A tyrosine stands on one of the helices of our target, an Hpt domain-containing protein from a Flavobacteriales bacterium, offering both a flat ring to lean on and a hydroxyl for hydrogen bonding. The binder we followed was a nanobody, and each candidate was a set of one or more mutations made to the best design so far. All the structures and binding outcomes here were computed predictions, and none was measured.

The target: MDNAFQQGPVMPVTDLSYLNDLSGGDPAFVVEMIDLFNDKIPEYLQQLENHMLKQDWQEVKALAHTIKPNIDYMGIDNLKEVVRRIEKLAGEETETEEIPALLSKMKEVCSEAIQELRVEADKLR

The starting nanobody: QVQLVESGGGLVQAGGSLRLSCAASGYDGDSENDGWYRQAPGKERELVAGIIISWGYTYYADSVKGRFTISRDNAKNTVYLQMNSLKPEDTAVYYCAAGGEDGPFPRYWGQGTQVTVSS

The predicted pose of the binder on its target:
């Protein structure tokens, strides 16, 4: 079990400082943005996966482009390069065999983000 | 290189309407978040309205919800703020802002346009 100690305290994957700075600390605005994120991201990821499986790379590029501001607004810094990499590879239609692993990473981190953000939104309601 | 130019400000009576425009030029990448901010004398600059272009999402400060509408004409690279039912507390310099490729924070700002609402 000593690898569990390597985890230490849970590290948040989100950072709401962008939204707080943008809104001047308005909790209603932050909650609204969180609710939109939690509603839209699963849909976008499903659409991205569907297009990836069909090898519709220009649509994969478009969805990665759409997802970027979501990642940025919620301060999910460890996905910034991932989503931009998907967009680049899909747009160029090069090295597209990397995209499944990048999408798997996005799904994992976004699942954690949604759980964190739900807790934060409940605190602010 | 990016330039944002506001227009449409002026003096208007309470209850009136104005439409602000912000024309953008010189982008070297896509803007995903355009917005309007305002600053009244002696106050900090505050968000008024924003639009996330790729998914058509608009958001508003509570003080303007139901009265102001942000929109964008992609062909003209122009963002608008329709301001209805104006109140004296809406008096401020209004700035348009655009985010860069790398983040949601405004990277580029216009010079501002004055809106004055008289009672």
């Amino acid at each position: 079990m000593d690898n569990a100690f390597q985890q230490g305290p849970v590290m948040p994957v989100t950072d709401l400082s962008y939204l707080n700075d943008l809104s001047g600390g308005d909790p209603a605005f932050v909650v609204e943005m969180i609710d939109l994120f939690n509603d839209k991201i699963p849909e976008y990821l499903q659409q991205l996966e569907n297009h990836m499986l069909k090898q519709d790379w220009q649509e994969v590029k478009a969805l990665a482009h759409t997802i970027k501001p979501n990642i940025d607004y919620m301060g999910i810094d460890n996905l910034k390069e991932v989503v931009r990499r998907i967009e680049k590879l899909a747009g160029e239609e090069t090295e597209t065999e990397e995209i499944p692993a990048l999408l798997s990473k996005m799904k994992e981190v976004c699942s954690e983000a949604i759980q964190e953000l739900r807790v934060e939104a409940d605190k602010l309601r | 290189q990016v330039q944002l130019v506001e227009s449409g400000g002026g003096l208007v009576q309470a209850g009136g309407s104005l439409r602000l425009s912000c024309a953008a030029s010189g982008y070297d990448g896509d803007s995903e978040n355009d917005g309007w901010y305002r600053q009244a004398p002696g106050k900090e600059r505050e968000l008024v309205a924003g639009i996330i272009i790729s998914w058509g999402y608009t958001y508003y400060a509570d003080s303007v919800k139901g009265r102001f509408t942000i929109s964008r004409d992609n062909a003209k690279n122009t963002v608008y703020l329709q301001m209805n039912s104006l109140k004296p507390e809406d008096t401020a310099v209004y700035y348009c802002a655009a985010g860069g490729e790398d983040g949601p924070f405004p990277r580029y700002w216009g010079q501002g346009t004055q809106v004055t609402v008289s009672s």

Residues were numbered sequentially along each chain, without an antibody numbering scheme. At the outset, the nanobody could not be placed on the target with confidence.

We began with Ser54Ala + Trp55Gly + Asp102Tyr, and this candidate ranked lower than the start. It trimmed two side chains in the binder's CDR2 loop and added a ring to CDR3. Neither version had a reliable pose, so contacts could not explain the drop.

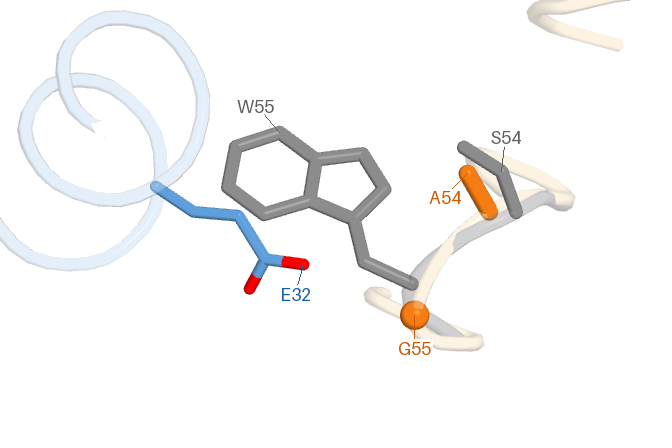
Trp55Gly and Ser54Ala near target Glu32, with the old binder laid onto the new pose and, as in all close-ups, old side chains gray, new ones orange and target residues blue. The close-ups each come from a single predicted structure, whose polar contacts are dashed; the discussion ignores those that don't recur across predictions.

With Ile52Val + Phe105Ile, predicted affinity was about unchanged. These mutations, in CDR2 and CDR3 respectively, exchanged hydrophobic side chains for smaller ones. The placement remained uncertain, and we kept the starting sequence.

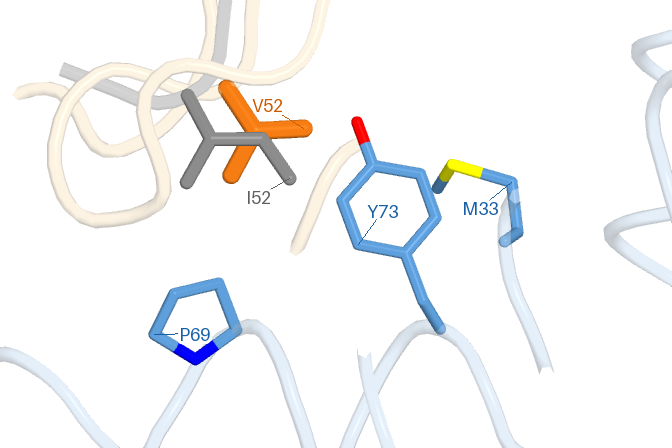
Ile52Val, with target Met33, Pro69 and Tyr73.

Next came Tyr57Val + Tyr59Phe + Glu101Phe, and predicted affinity rose sharply. A credible pose emerged. In CDR2, Val57 rested against the target's Phe29, Glu32 and Met33, and Phe59 against its Leu22, Ser23 and Phe29. In CDR3, Phe101 reached target His65 and Pro69. All three mutations removed polar groups, which plausibly suited this largely hydrophobic helical surface, though we could not separate their contributions. This became the best design so far.

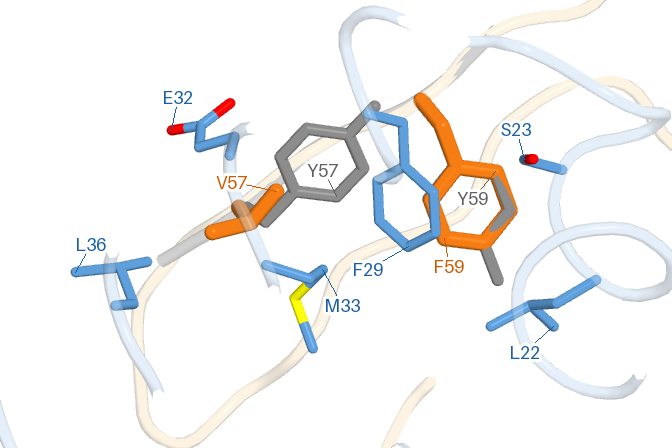
Tyr59Phe and Tyr57Val near target Leu22, Ser23, Phe29 and Met33, with the old binder laid onto the new pose.

The candidate Thr58Asn + Phe59Met + Phe105Val ranked far lower, and the pose became unreliable. Thr58 had only grazed target Phe29, but Phe59 had covered the patch beside Leu22, and Phe105, in CDR3, had leaned on target Tyr18. Giving up two rings at once may have cost too much packing, although the change at 58 could also have mattered.

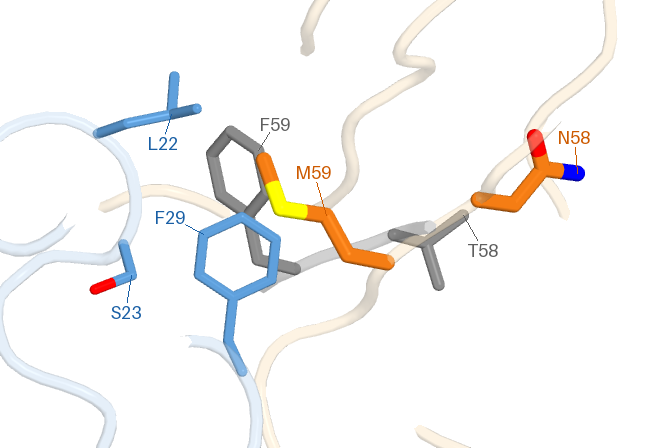
Phe59Met and Thr58Asn, with target Leu22, Ser23 and Phe29.

For Ile52Gln + Trp55Met + Val57His, all in CDR2, predicted affinity decreased greatly. Ile52 had sat against the target's Phe29, Met33 and Tyr73, Trp55 against its Met33, Leu36, Lys40 and Asn70, and Val57 also against Phe29 and Met33. Afterward, no dependable pose remained. A likely reading was that polar groups fitted poorly around Met33, just as the large ring beside them disappeared.

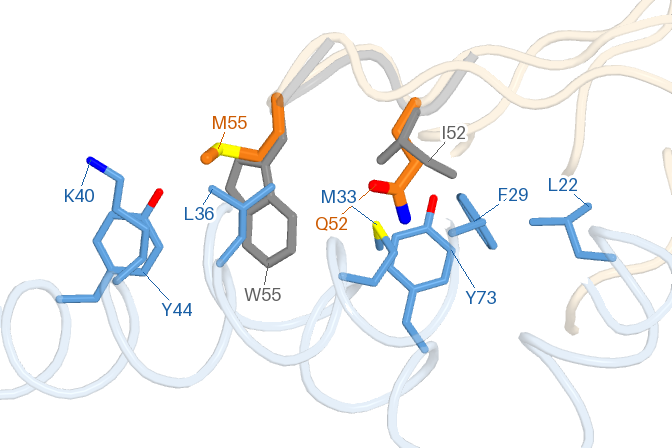
Trp55Met and Ile52Gln near target Phe29, Met33, Leu36 and Tyr73, with the variant laid onto the earlier design's pose.

Glu32Ala, in the binder's CDR1, was superior by the score. The glutamate had pressed against target Pro69 and Tyr73, with a backbone hydrogen bond to Tyr73. Alanine gave up that packing and kept the bond. Since a carboxylate is costly to strip of water, removing one from beside these uncharged residues probably helped. We carried this mutation forward.

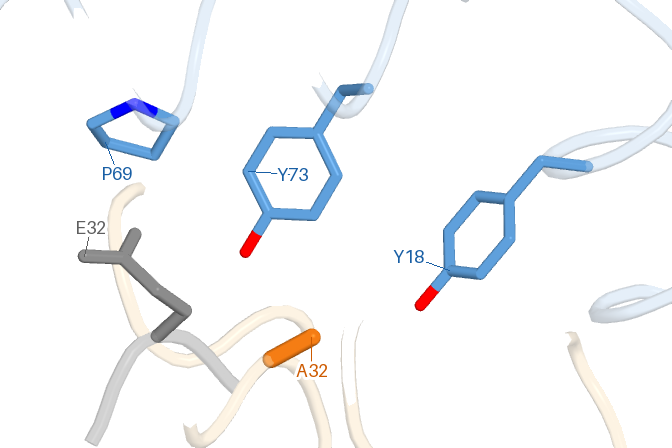
Binder Glu32Ala, with target Tyr18, Pro69 and Tyr73.

Then Ala32Ser + Trp55Tyr + Phe101Tyr ranked about level with the best design so far. Ser32 retained the backbone bond to target Tyr73, and Tyr101 stayed on target Pro69. Tyr55 lost the tryptophan's contacts with target Met33 and Phe37, kept Leu36 and Asn70, and added a hydrogen bond to Asn70. Gains and losses may have cancelled, and none of the three was retained.

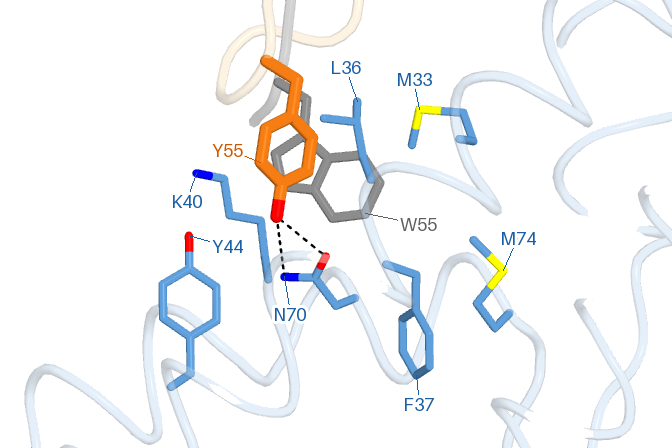
Trp55Tyr, with target Met33, Leu36, Phe37 and Asn70.

After Thr58Tyr, in CDR2, predicted affinity fell steeply, and the binder could no longer be placed reliably. The threonine had merely brushed target Phe29, so lost contacts did not explain this. Perhaps a rigid ring here disturbed the neighboring positions 57 and 59.

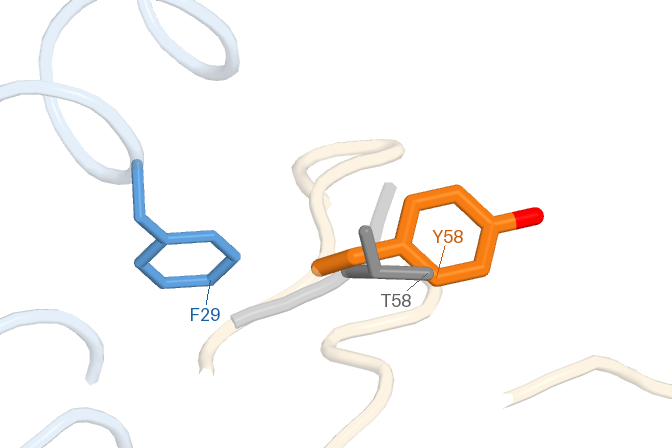
Thr58Tyr near target Phe29, with the variant laid onto the earlier design's pose.

The candidate Ile52Val + Ser54Ile + Trp55Tyr ranked higher. Val52 preserved the contacts with target Phe29, Met33 and Tyr73. Ser54 had made no lasting contact, whereas Ile54 nestled against target Pro69 and Tyr73. Tyr55 lay along target Met33, Leu36 and Lys40 and hydrogen-bonded to Asn70. The extra hydrophobic cover at 54 was an appealing explanation, since the other two mutations had appeared in neutral candidates, but it was never tested alone. All three entered the best design so far.

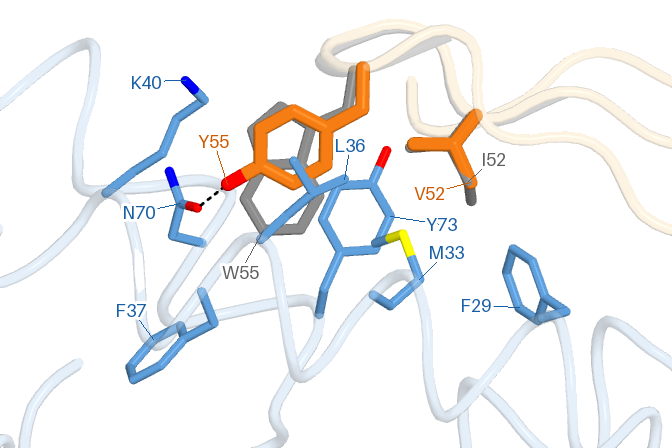
Trp55Tyr and Ile52Val, with target Phe29, Met33, Leu36, Asn70 and Tyr73.

Tyr55Met + Phe59Ile + Gly103Lys was far inferior by the score, and its pose was uncertain. It removed the CDR2 rings that had met target Leu36 and Phe29, along with the hydroxyl bonded to Asn70. It also put a long, charged side chain in CDR3, where glycine had just skimmed target Tyr18. Any of these changes could have contributed.

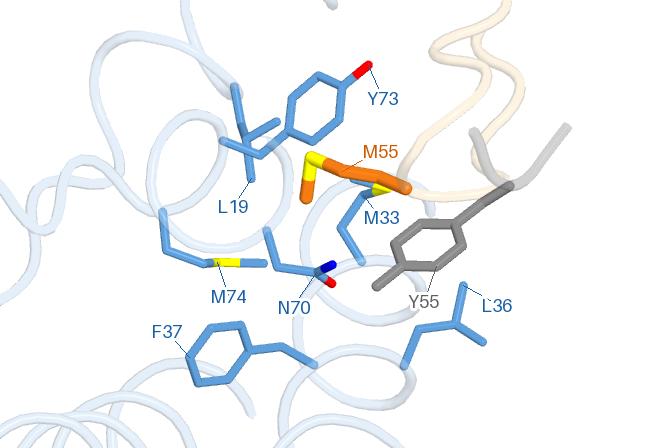
Tyr55Met near target Met33, Leu36, Asn70 and Tyr73, with the variant laid onto the earlier design's pose.

When we tried Phe101His, predicted affinity decreased. The CDR3 phenylalanine had been lying against the target's Pro69, Asp72 and Tyr73, while histidine found no persistent partner. Binder Ile54 also lost Tyr73, and binder Gly100 lost its backbone hydrogen bond to target Tyr18. The smaller, more polar ring seemed unable to hold this part of the interface together.

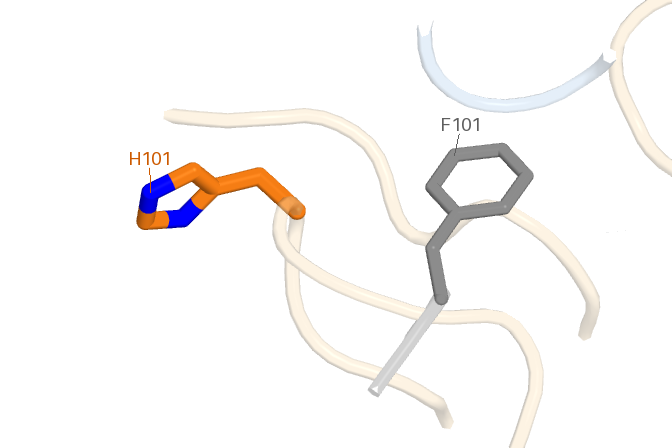
Phe101His, with the old binder laid onto the new pose and no target residue close enough to be drawn.

The candidate Tyr55Ser ranked lower. Serine still had a hydroxyl, but it made only glancing contact with target Met33 and Leu36, and both the packing on Lys40 and the bond to Asn70 were gone. The tyrosine ring apparently did two jobs, covering hydrophobic surface and carrying its hydroxyl far enough to meet a partner.

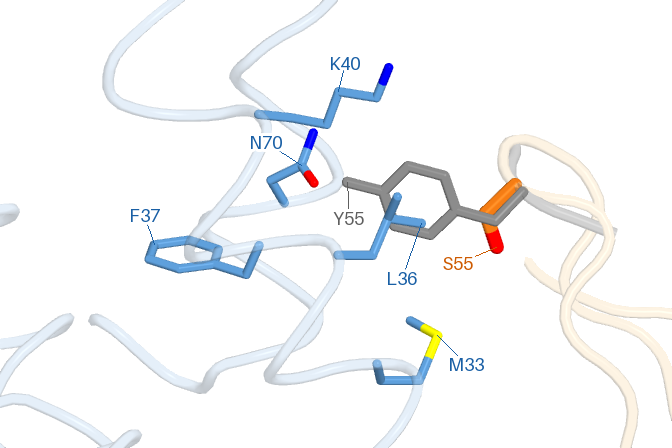
Tyr55Ser, with target Met33, Leu36, Lys40 and Asn70.

Ile54Leu + Tyr55Asp + Pro104Tyr brought a large fall in predicted affinity and left no trustworthy pose. Ile54 had been touching target Pro69 and Tyr73, and Pro104, in CDR3, had been touching target Asp21 and Leu22. Aspartate at 55 would have put a charge where a ring had covered Met33 and Leu36. That was one suspect, but losing the proline could also have loosened CDR3.

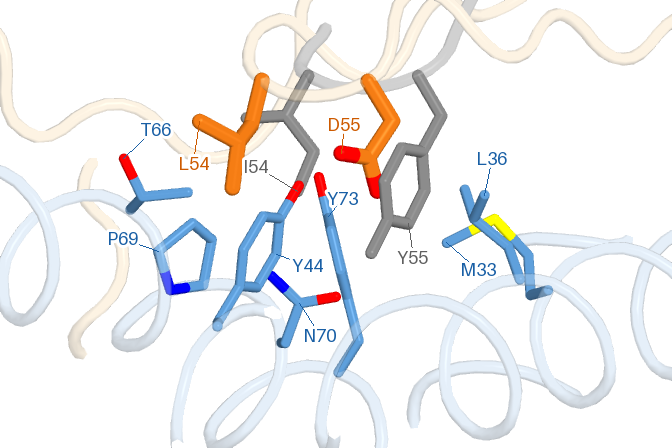
Tyr55Asp and Ile54Leu, with target Met33, Leu36, Pro69, Asn70 and Tyr73.

With Val52Ile + Ile53Leu + Thr58Arg, the ranking hardly moved, and we kept the best design so far. Position 52 still met target Phe29, Met33 and Tyr73, while 53 stayed at the fringe of Tyr73 and 58 at the fringe of Phe29. Arginine's acceptance at 58 suggested that size alone had not been tyrosine's problem there, and that a flexible chain could bend away.

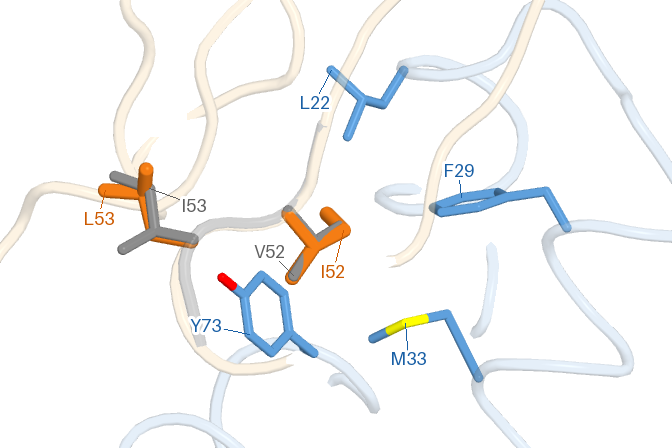
Val52Ile and Ile53Leu, with target Leu22, Phe29, Met33 and Tyr73.

For Phe59Tyr + Asp102Arg, predicted affinity increased. The restored Tyr59 met the same target residues as phenylalanine had, Leu22, Ser23 and Phe29, and position 102 in CDR3 had no stable contact before or after. The differences lay elsewhere. Binder Asn33 gained packing and a hydrogen bond with target Tyr73, and Phe101 reached target Tyr18, while binder Ala32 lost its packing on Tyr73 and Pro104 left target Asp21.

Reversing a charge may have suited this rather acidic target, but the mutated residues' own contacts did not explain the gain. Both mutations were carried forward.

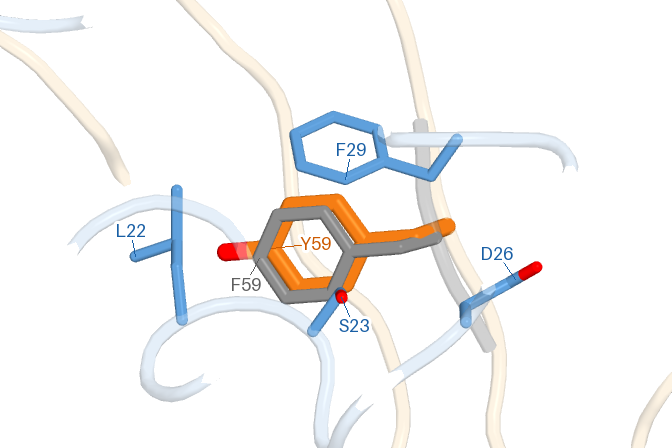
Phe59Tyr, with target Leu22, Ser23, Asp26 and Phe29.

Tyr55Gln + Tyr59Phe + Phe101Ser was inferior by the score. Gln55 kept the bond to target Asn70, stayed on Met33 and Leu36, and traded Lys40 for Tyr73, while position 59 kept its partners. Ser101 hydrogen-bonded to target Asp72 but lost Tyr18. Binder Arg102 now touched Asp72 and formed a salt bridge with target Glu81, though close to the like charge of Arg84.

Meanwhile, binder Asn33 lost its bond to Tyr18, and Ile54 slipped off Tyr73. The new polar contacts seemingly failed to compensate for the weaker cover over the two target tyrosines.

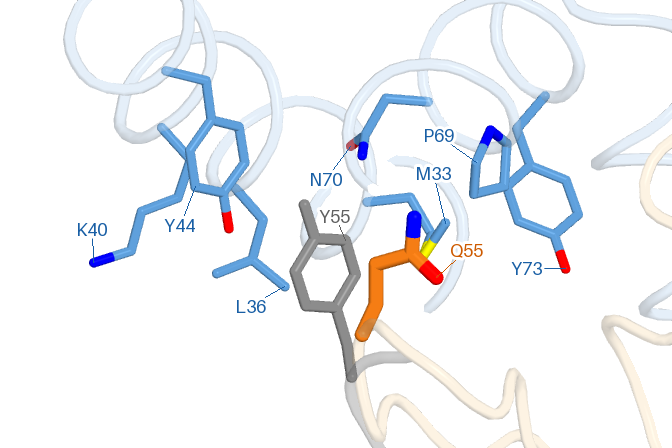
Tyr55Gln, with target Met33, Leu36, Lys40, Asn70 and Tyr73.

With Phe101Glu, a return to the original residue, predicted affinity fell. The glutamate formed salt bridges with target Lys68 and Arg84, plus a backbone hydrogen bond to Arg84, but abandoned the ring's contacts with Tyr18, Pro69, Asp72 and Tyr73. Binder Pro104 picked up Tyr73, and Phe105 picked up Tyr18 and Asp21. However, binder Asn33 and Ile54 lost their packing on Tyr73, and Asn33 lost its bond to Tyr18. Salt bridges compete with water, and here they were apparently worth less than the contacts they displaced.

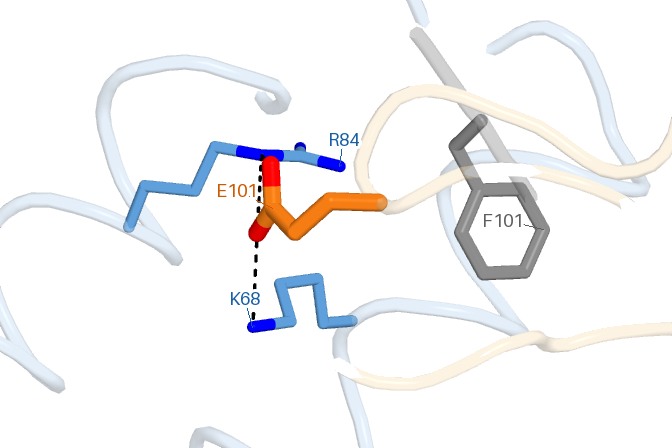
Phe101Glu near target Lys68 and Arg84, with the old binder laid onto the new pose.

The best design overall was therefore the one reached with Phe59Tyr + Asp102Arg. It ranked far higher than the start, and its modelled interface was confident. Because position 59 had returned to tyrosine, its net mutations were Glu32Ala + Ile52Val + Ser54Ile + Trp55Tyr + Tyr57Val + Glu101Phe + Asp102Arg.

Its sequence: QVQLVESGGGLVQAGGSLRLSCAASGYDGDSANDGWYRQAPGKERELVAGIVIIYGVTYYADSVKGRFTISRDNAKNTVYLQMNSLKPEDTAVYYCAAGGFRGPFPRYWGQGTQVTVSS

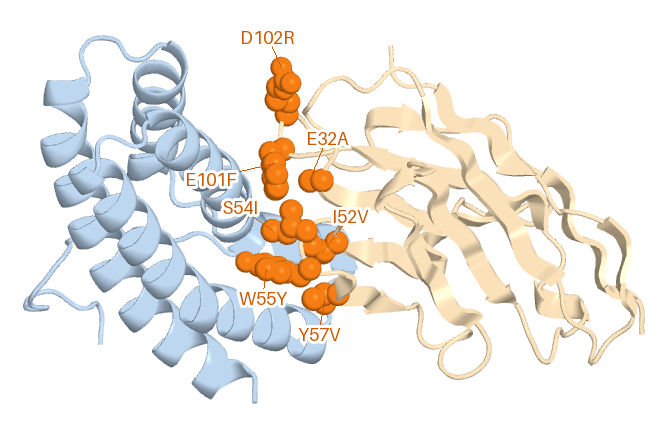
The whole final complex, with the target pale blue, the binder pale orange and the side chains that differ from the start shown as orange spheres.

So what did this target want from a binder? The predictions favored hydrophobic cover across its helices, with a few well-placed hydrogen bonds. Around target Tyr73 and Pro69, that meant phenylalanine at binder position 101, isoleucine at 54 and a small, uncharged residue at 32, with binder Asn33 bonding to both Tyr18 and Tyr73. Over target Phe29 and Met33, the favored side chains were valine or isoleucine at 52 and valine at 57. Position 55 did best with a large ring, with tyrosine covering Leu36 and reaching Asn70, and position 59 with tyrosine or phenylalanine against Leu22, Ser23 and Phe29. Arginine at 102 belonged to the best combination, though it had no steady contact there.

The predictions argued against glutamate at 32, serine at 55, tyrosine at 58, and histidine or glutamate at 101. Less firmly, since those mutations came in groups, they disfavored polar residues at 52 and 57 and losing the ring at 59. Above all, they favored keeping the rings at 55 and 101, even when a replacement offered new hydrogen bonds or salt bridges.